Nanobody mutations against a Spo0E family phosphatase

The target is an aspartyl-phosphate phosphatase Spo0E family protein from Bacillaceae.

Target sequence: MFFRTARFLQQNIEEKRIKLQEAQKQNNDNNHEIVEIRHQLDTDLNELQKLLKKIAGKKTKVNVKPV

Starting nanobody, numbered sequentially along the chain: QVQLQESGGGLVQPGGSLRLSCTASESLSDLIYMGWYRQISGKERELVARIFGRSGIIDYSDSVKGRFTITRDNTKNTVYLQMNSLKRGDTAVYYCNARFYRGLSKKNIWGQGTQVTVSS

Backbone model:
């Protein structure tokens, strides 16, 4: 189910955003952790965007092809 | 509306143990995280422990690692905080906290708090 999959991905993204914000606040020298989280976020956001485009495409096709 | 009910606080000697529980009044299927913050008198609320809803990742503050354990029972909409080797510095009001999606909105709710006092 595309909507459930999108929600799961959204939850994962939000979890990573929280972890990133906290890593940045610590003024730590753990640049590797920050870079890794940003990379994972970029990957997840790209995947979400692709999924949302598929959902939008399905809605458009359904709305344009009435019986 | 979703409410959080804490229980299990009280008075305990240093080195003692307490177990807190927090129950949500309904299922939080789109949970971002659920867990515990505390407010030591004269200080701001600080994270104690939390469980992320999707990943299951658990965070502890450095001050409680190795002494506190958080667990979640999804069938009861409850999180537990097992607090071992308690110190006087753990004296605080402990607040349950849940952050979750409802529809398109993000929600952030708090319990009313339960007092934990560590004193001889």
């Amino acid at each position: 189910m595309f909507f459930r999959t999108a929600r799961f991905l959204q939850q994962n993204i939000e979890e990573k955003r929280i972890k990133l914000q906290e890593a940045q606040k610590q003024n730590n020298d753990n640049n590797h952790e920050i870079v890794e989280i940003r990379h994972q976020l970029d990957t997840d956001l790209n995947e979400l965007q692709k999924l949302l485009k598929k959902i939008a495409g399905k809605k458009t096709k359904v709305n344009v092809k009435p019986v | 509306q979703v409410q959080l009910q804490e229980s299990g606080g009280g008075l305990v000697q240093p080195g003692g143990s307490l177990r807190l529980s927090c129950t949500a009044s309904e299922s939080l299927s789109d949970l971002i995280y659920m867990g515990w913050y505390r407010q030591i008198s004269g200080k701001e609320r600080e994270l104690v422990a939390r469980i992320f809803g999707r990943s299951g990742i658990i965070d502890y503050s450095d001050s409680v690692k190795g002494r506190f354990t958080i667990t979640r029972d999804n069938t009861k909409n409850t999180v537990y905080l097992q607090m071992n080797s308690l110190k006087r510095g753990d004296t605080a009001v402990y607040y349950c906290n849940a952050r979750f999606y409802r529809g398109l909105s993000k929600k952030n709710i708090w319990g009313q708090g339960t007092q934990v006092t560590v004193s001889s």

All structures and binding effects here come from a computer model, not from measurements.

The first variant is R54P, in CDR2. The binder's Arg54 rests against target Phe8 and Gln11, and its backbone hydrogen-bonds to Glu15. Computed binding goes down, so the starting design remains the baseline. The model finds no reliable pose. Proline has no backbone NH and little reach, so it may give up both kinds of contact.

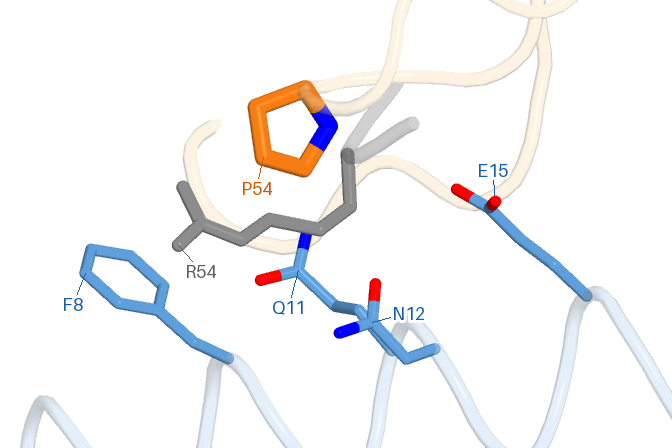
R54P overlaid on the earlier pose, with the old side chain in gray, the new one in orange, and target Phe8, Gln11, Asn12 and Glu15 in blue. These views use one predicted model apiece and draw its polar contacts as dashes; the text follows the consensus of the predictions, so the two can differ.

Y33M changes a CDR1 tyrosine that sits against target Ile18. This is a better predicted binder and becomes the baseline. Met33 keeps the Ile18 contact, and its flexible, nonpolar chain may fit there more easily than a ring. Elsewhere, the binder's Tyr101 trades target Gln11 for Glu14, and its Arg99 loses a salt bridge to Glu14, so the gain need not be purely local.

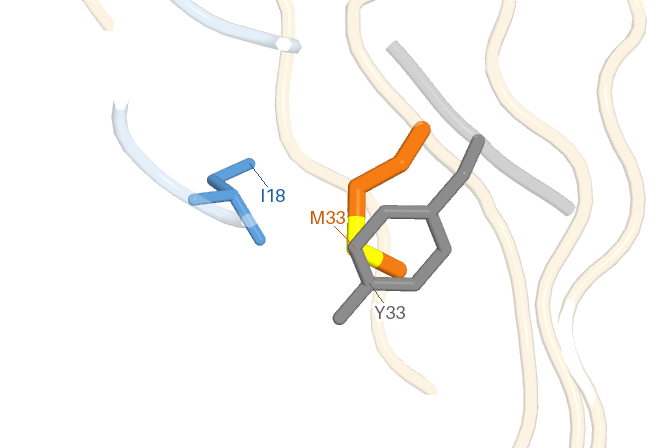
Y33M beside target Ile18.

Next comes D30R/L104Q. The binder's Asp30 lies against target Arg7 and forms a salt bridge with it, while Leu104 only grazes that arginine. The pair is expected to be a much weaker binder and is dropped. No dependable pose emerges. Placing a positive charge opposite Arg7 is the natural suspect, though the two mutations are not separated.

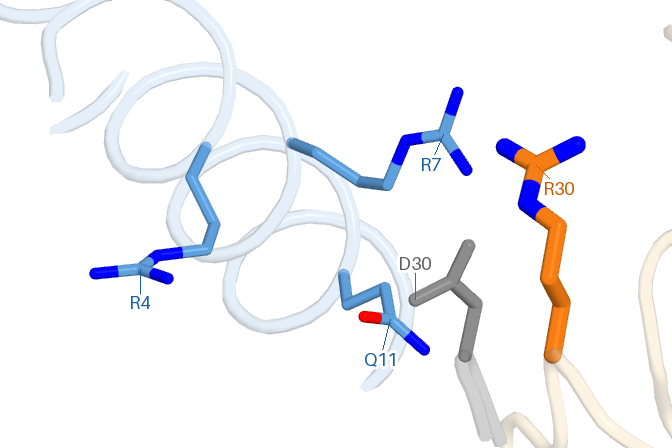
D30R with target Arg4, Arg7 and Gln11.

L31M alters a CDR1 residue whose backbone hydrogen-bonds to target Gln11. Computed binding falls sharply, and the model cannot place the variant with confidence. The contacts don't explain this, since methionine has the same backbone. Leucine may help shape the loop.

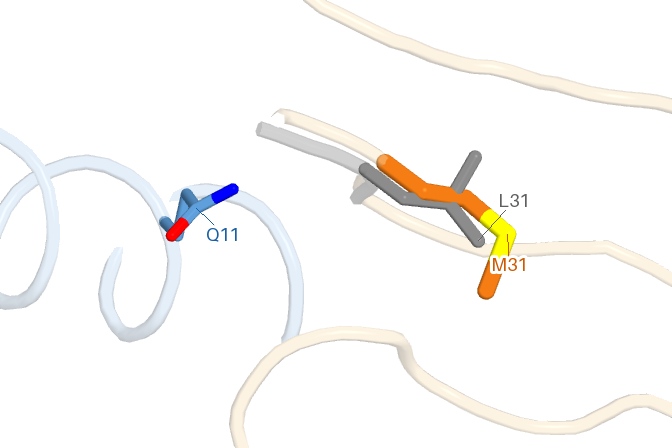
L31M near target Gln11.

In CDR3, G103Y adds a side chain where the binder's backbone hydrogen-bonds to target Arg7. The result is a far poorer predicted binder, with no trustworthy pose. Glycine allows tight approaches and unusual backbone angles, and a bulky ring may rule out either.

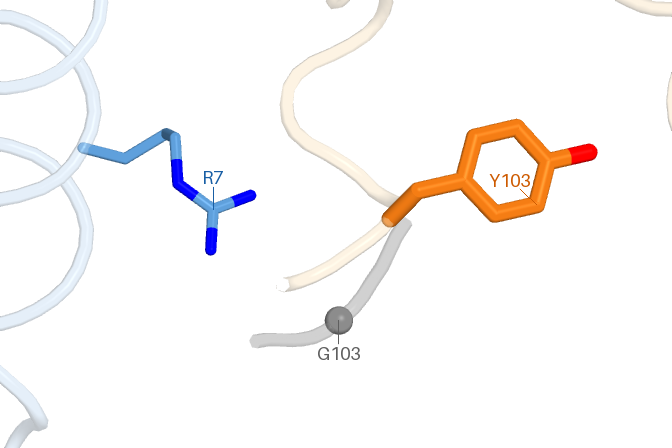
G103Y laid onto the earlier pose, with target Arg7.

D30S removes the charge from the aspartate that pairs with target Arg7. Computed binding goes down, and Asp30 stays. Ser30 still touches Arg7 and hydrogen-bonds to it, but a neutral hydroxyl is probably an incomplete substitute for the salt bridge.

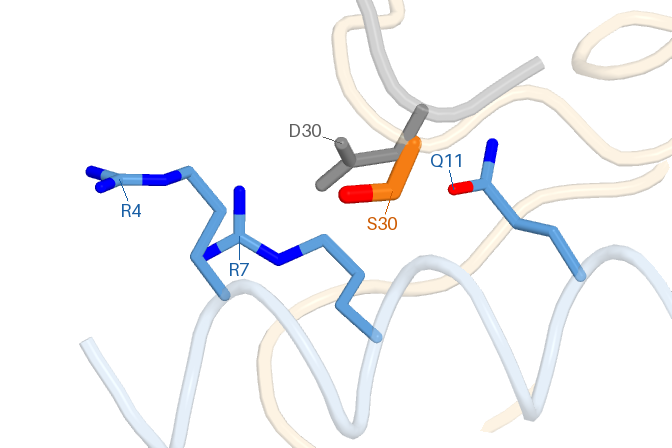
D30S with target Arg4, Arg7 and Gln11.

R99K swaps one positive residue for another at a CDR3 position that now only brushes target Ile18. Computed binding is essentially unchanged, so the baseline keeps arginine. Lys99 is just as marginal a contact, which may explain the indifference, although the binder's Met33 does lose its contact with Ile18.

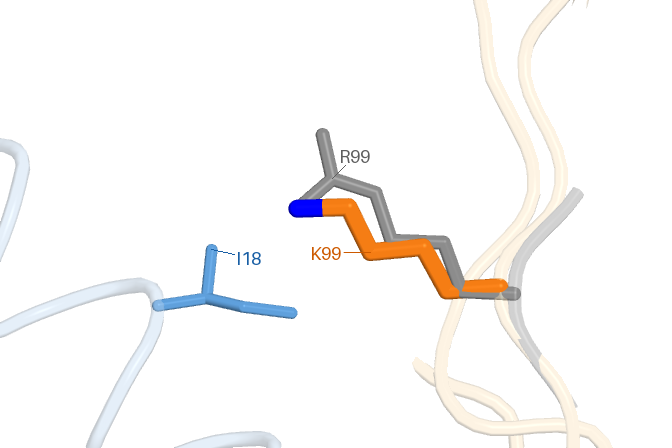
R99K near target Ile18.

I57E/L104D introduces two acidic residues. The binder's Ile57 has no consistent contact with the target, and Leu104 just skims target Arg7. This variant is expected to be a stronger binder, and both mutations join the baseline. Glu57 forms a salt bridge with target Lys19, while the binder's Asp59 loses its own bridge to that lysine. Asp104 remains at the fringe of Arg7. Both acids sit near positive target residues, so either could contribute.

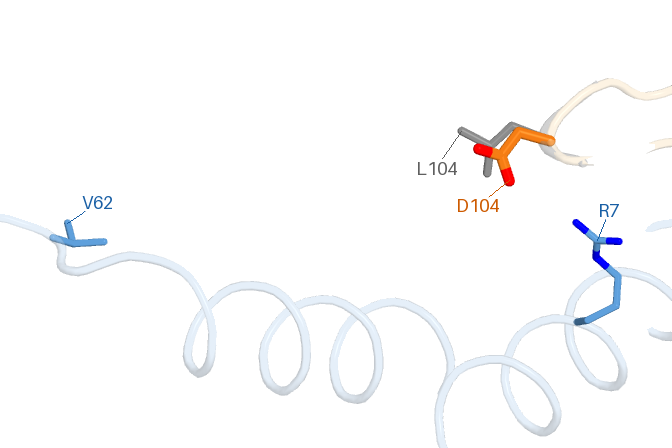
L104D with target Arg7 and Val62.

F52E replaces the CDR2 ring that lies across target Glu15, Ile18 and Lys19. Computed binding drops steeply, and no convincing pose is found. Glutamate likely fails to cover the nonpolar surface of Ile18, and it would also bring a negative charge close to Glu15.

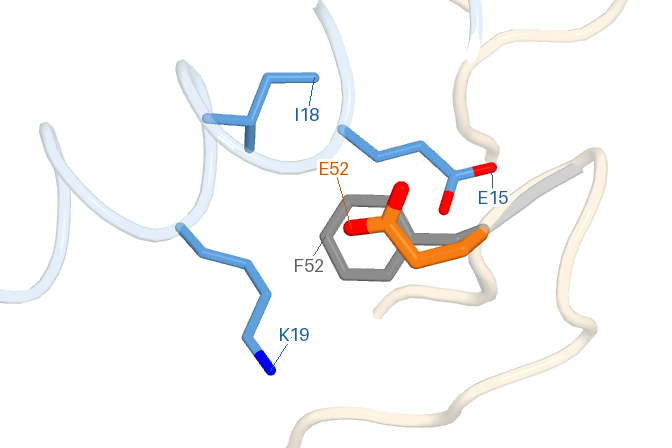
F52E superimposed on the earlier pose, with target Glu15, Ile18 and Lys19.

D59K reverses the charge of a binder residue that no longer makes any regular contact with the target. It is a much better predicted binder and takes over as the baseline. Lys59 settles against target Glu22, though without a salt bridge. The likely reason is electrostatic: Asp59 was near Glu22 in the starting design, and with the binder's Glu57 now serving target Lys19, a positive residue should suit this spot better.

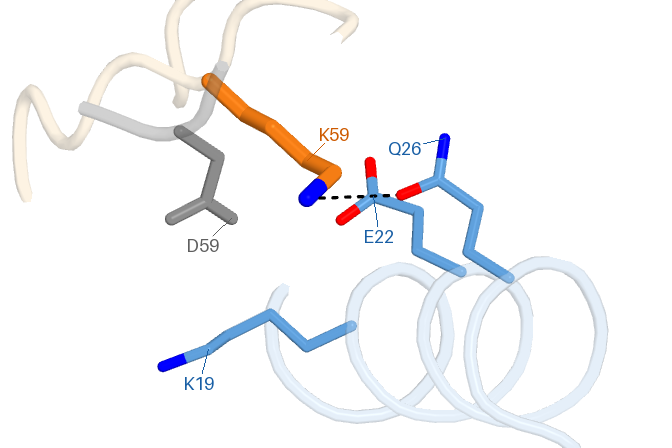
D59K with target Lys19, Glu22 and Gln26.

Y101R changes the CDR3 tyrosine that leans on target Arg7, Gln10 and Glu14. The variant is expected to be a weaker binder and is set aside. Arg101 makes a salt bridge with Glu14, but Arg7 loses its packing with the binder's Asp30 and its hydrogen bond to the Gly103 backbone. The new ion pair apparently cannot make up for the ring.

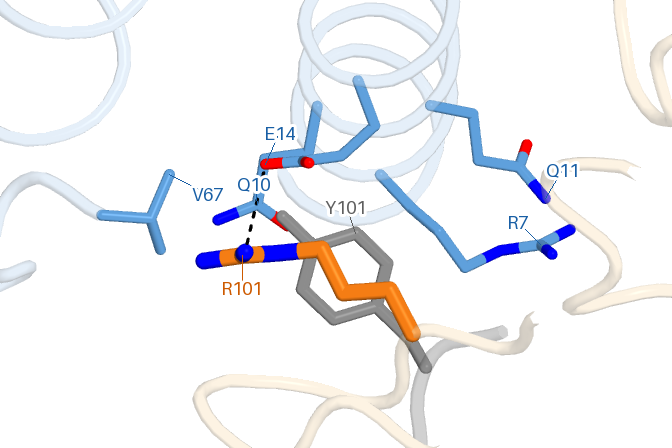
Y101R with target Arg7, Gln10, Gln11, Glu14 and Val67.

Y101S puts a small polar residue in place of the same tyrosine. Computed binding goes down here too. Ser101 makes no lasting contact, the same Arg7 interactions vanish, and the binder's Leu31 loses its hydrogen bond to target Gln11, which the binder's Ile32 now touches. Together, these variants suggest that the ring both covers target surface and supports the neighboring contacts.

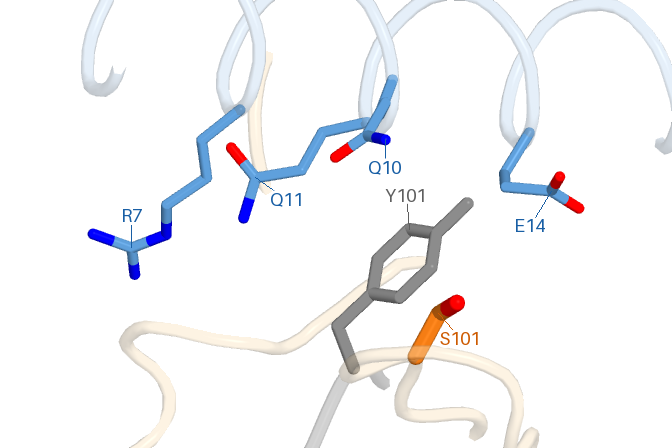
Y101S with target Arg7, Gln10, Gln11 and Glu14.

R50W replaces the binder arginine that forms a salt bridge with target Glu22. This makes a far poorer predicted binder. Trp50 lies against target Ile18 and Glu22, the binder's Leu47 also reaches Glu22, and its Tyr101 picks up Gln11, but Lys59 loses its Glu22 contact. The added packing seems a poor trade for charge pairing.

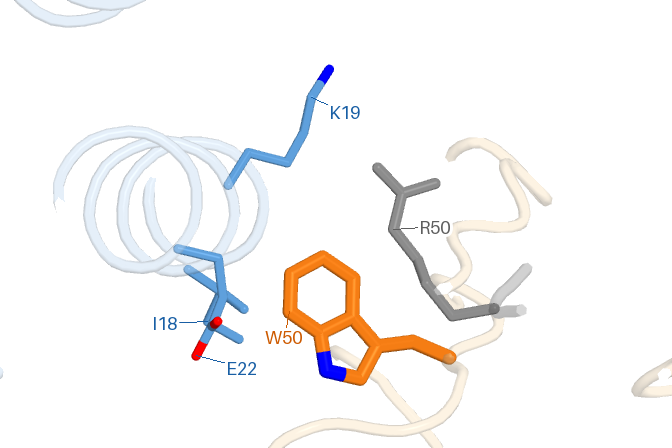
R50W with target Ile18, Lys19 and Glu22.

R50N exchanges that same Glu22 partner for a short, neutral side chain. Computed binding declines, and Arg50 is retained. Asn50 hardly reaches target Ile18. The binder's Arg99 now touches Ile18, and its Leu47 again contacts Glu22 in place of Lys59. Both replacements remove the positive charge, which is probably their shared cost, and tryptophan's bulk may add to it.

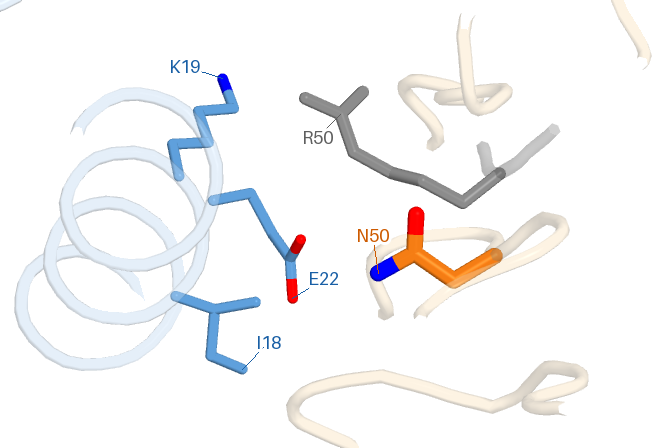
R50N with target Ile18, Lys19 and Glu22.

I32N/F52N makes two nonpolar binder residues polar. Ile32 sits against target Glu14, and Phe52 covers Glu15, Ile18 and Lys19. The variant is expected to be a much weaker binder, and its pose is uncertain. Losing Phe52 could be enough, judging from F52E, so this says little about Ile32 alone.

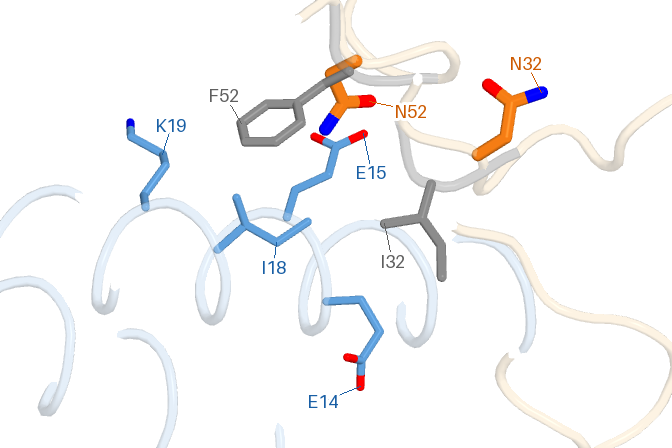
F52N and I32N laid onto the earlier pose, with target Glu14, Glu15, Ile18 and Lys19.

L31F/R54L changes the leucine whose backbone bonds to target Gln11 and the arginine that contacts Phe8, Gln11 and Glu15. Computed binding goes down a long way. Phe31 has no stable target contact. Leu54 touches Gln11 and Asn12 but lacks the Phe8 contact and the Glu15 hydrogen bond, and the binder's Tyr101 gains Gln11. Both positions have also fared badly when changed alone, so either mutation may be responsible.

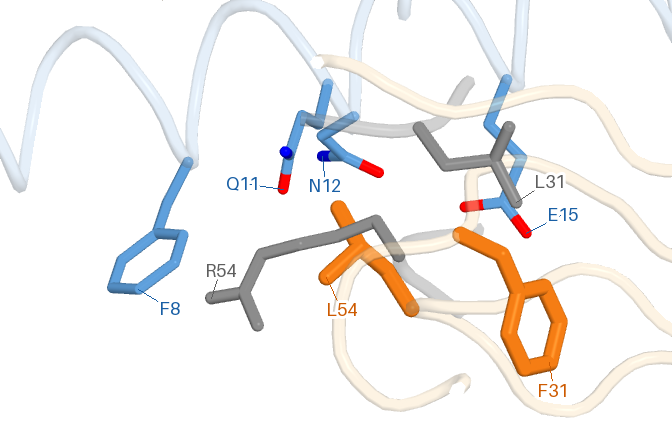
R54L and L31F with target Phe8, Gln11, Asn12 and Glu15.

The best design overall carries Y33M/I57E/D59K/L104D. It is a far better predicted binder than the starting nanobody, and its modelled interface is moderately confident.

Final sequence: QVQLQESGGGLVQPGGSLRLSCTASESLSDLIMMGWYRQISGKERELVARIFGRSGEIKYSDSVKGRFTITRDNTKNTVYLQMNSLKRGDTAVYYCNARFYRGDSKKNIWGQGTQVTVSS

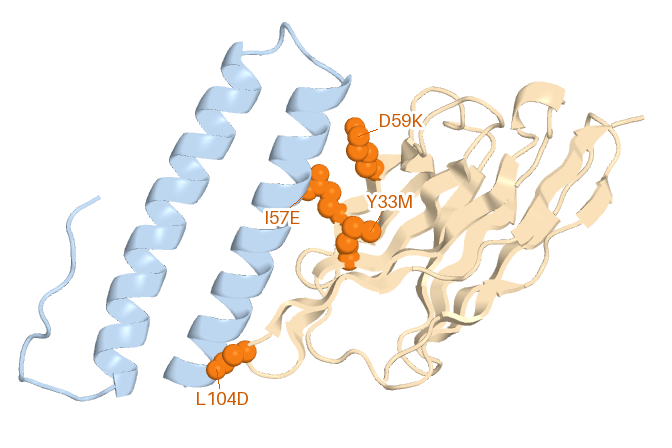
The final complex, with the target in pale blue, the binder in pale orange, and side chains that differ from the start as orange spheres.

The predictions favor a binder that matches the alternating charges along the target's helical face. That means an acid at binder position 30 for target Arg7 and positive residues at 50 and 59 around Glu22. Glu57 opposite target Lys19 also fits, though its benefit is not separated from that of Asp104. The binder's Lys106 pairs with target Glu14 and its Ser55 hydrogen-bonds to Glu15, but neither is tested by mutation.

Among these charges, the model prefers nonpolar cover for target Ile18 from Phe52 and Met33, and the Tyr101 ring against target Arg7, Gln10 and Glu14. It also favors keeping the binder's Leu31, Arg54 and Gly103, whose backbones bond to target Gln11, Glu15 and Arg7 respectively, while position 99 accepts arginine or lysine. The changes to avoid, on these predictions, are removing the charge at 30 or 50, making 52 polar, losing the ring at 101, adding bulk at 103, and assuming that a mild-looking swap at 31 will be harmless.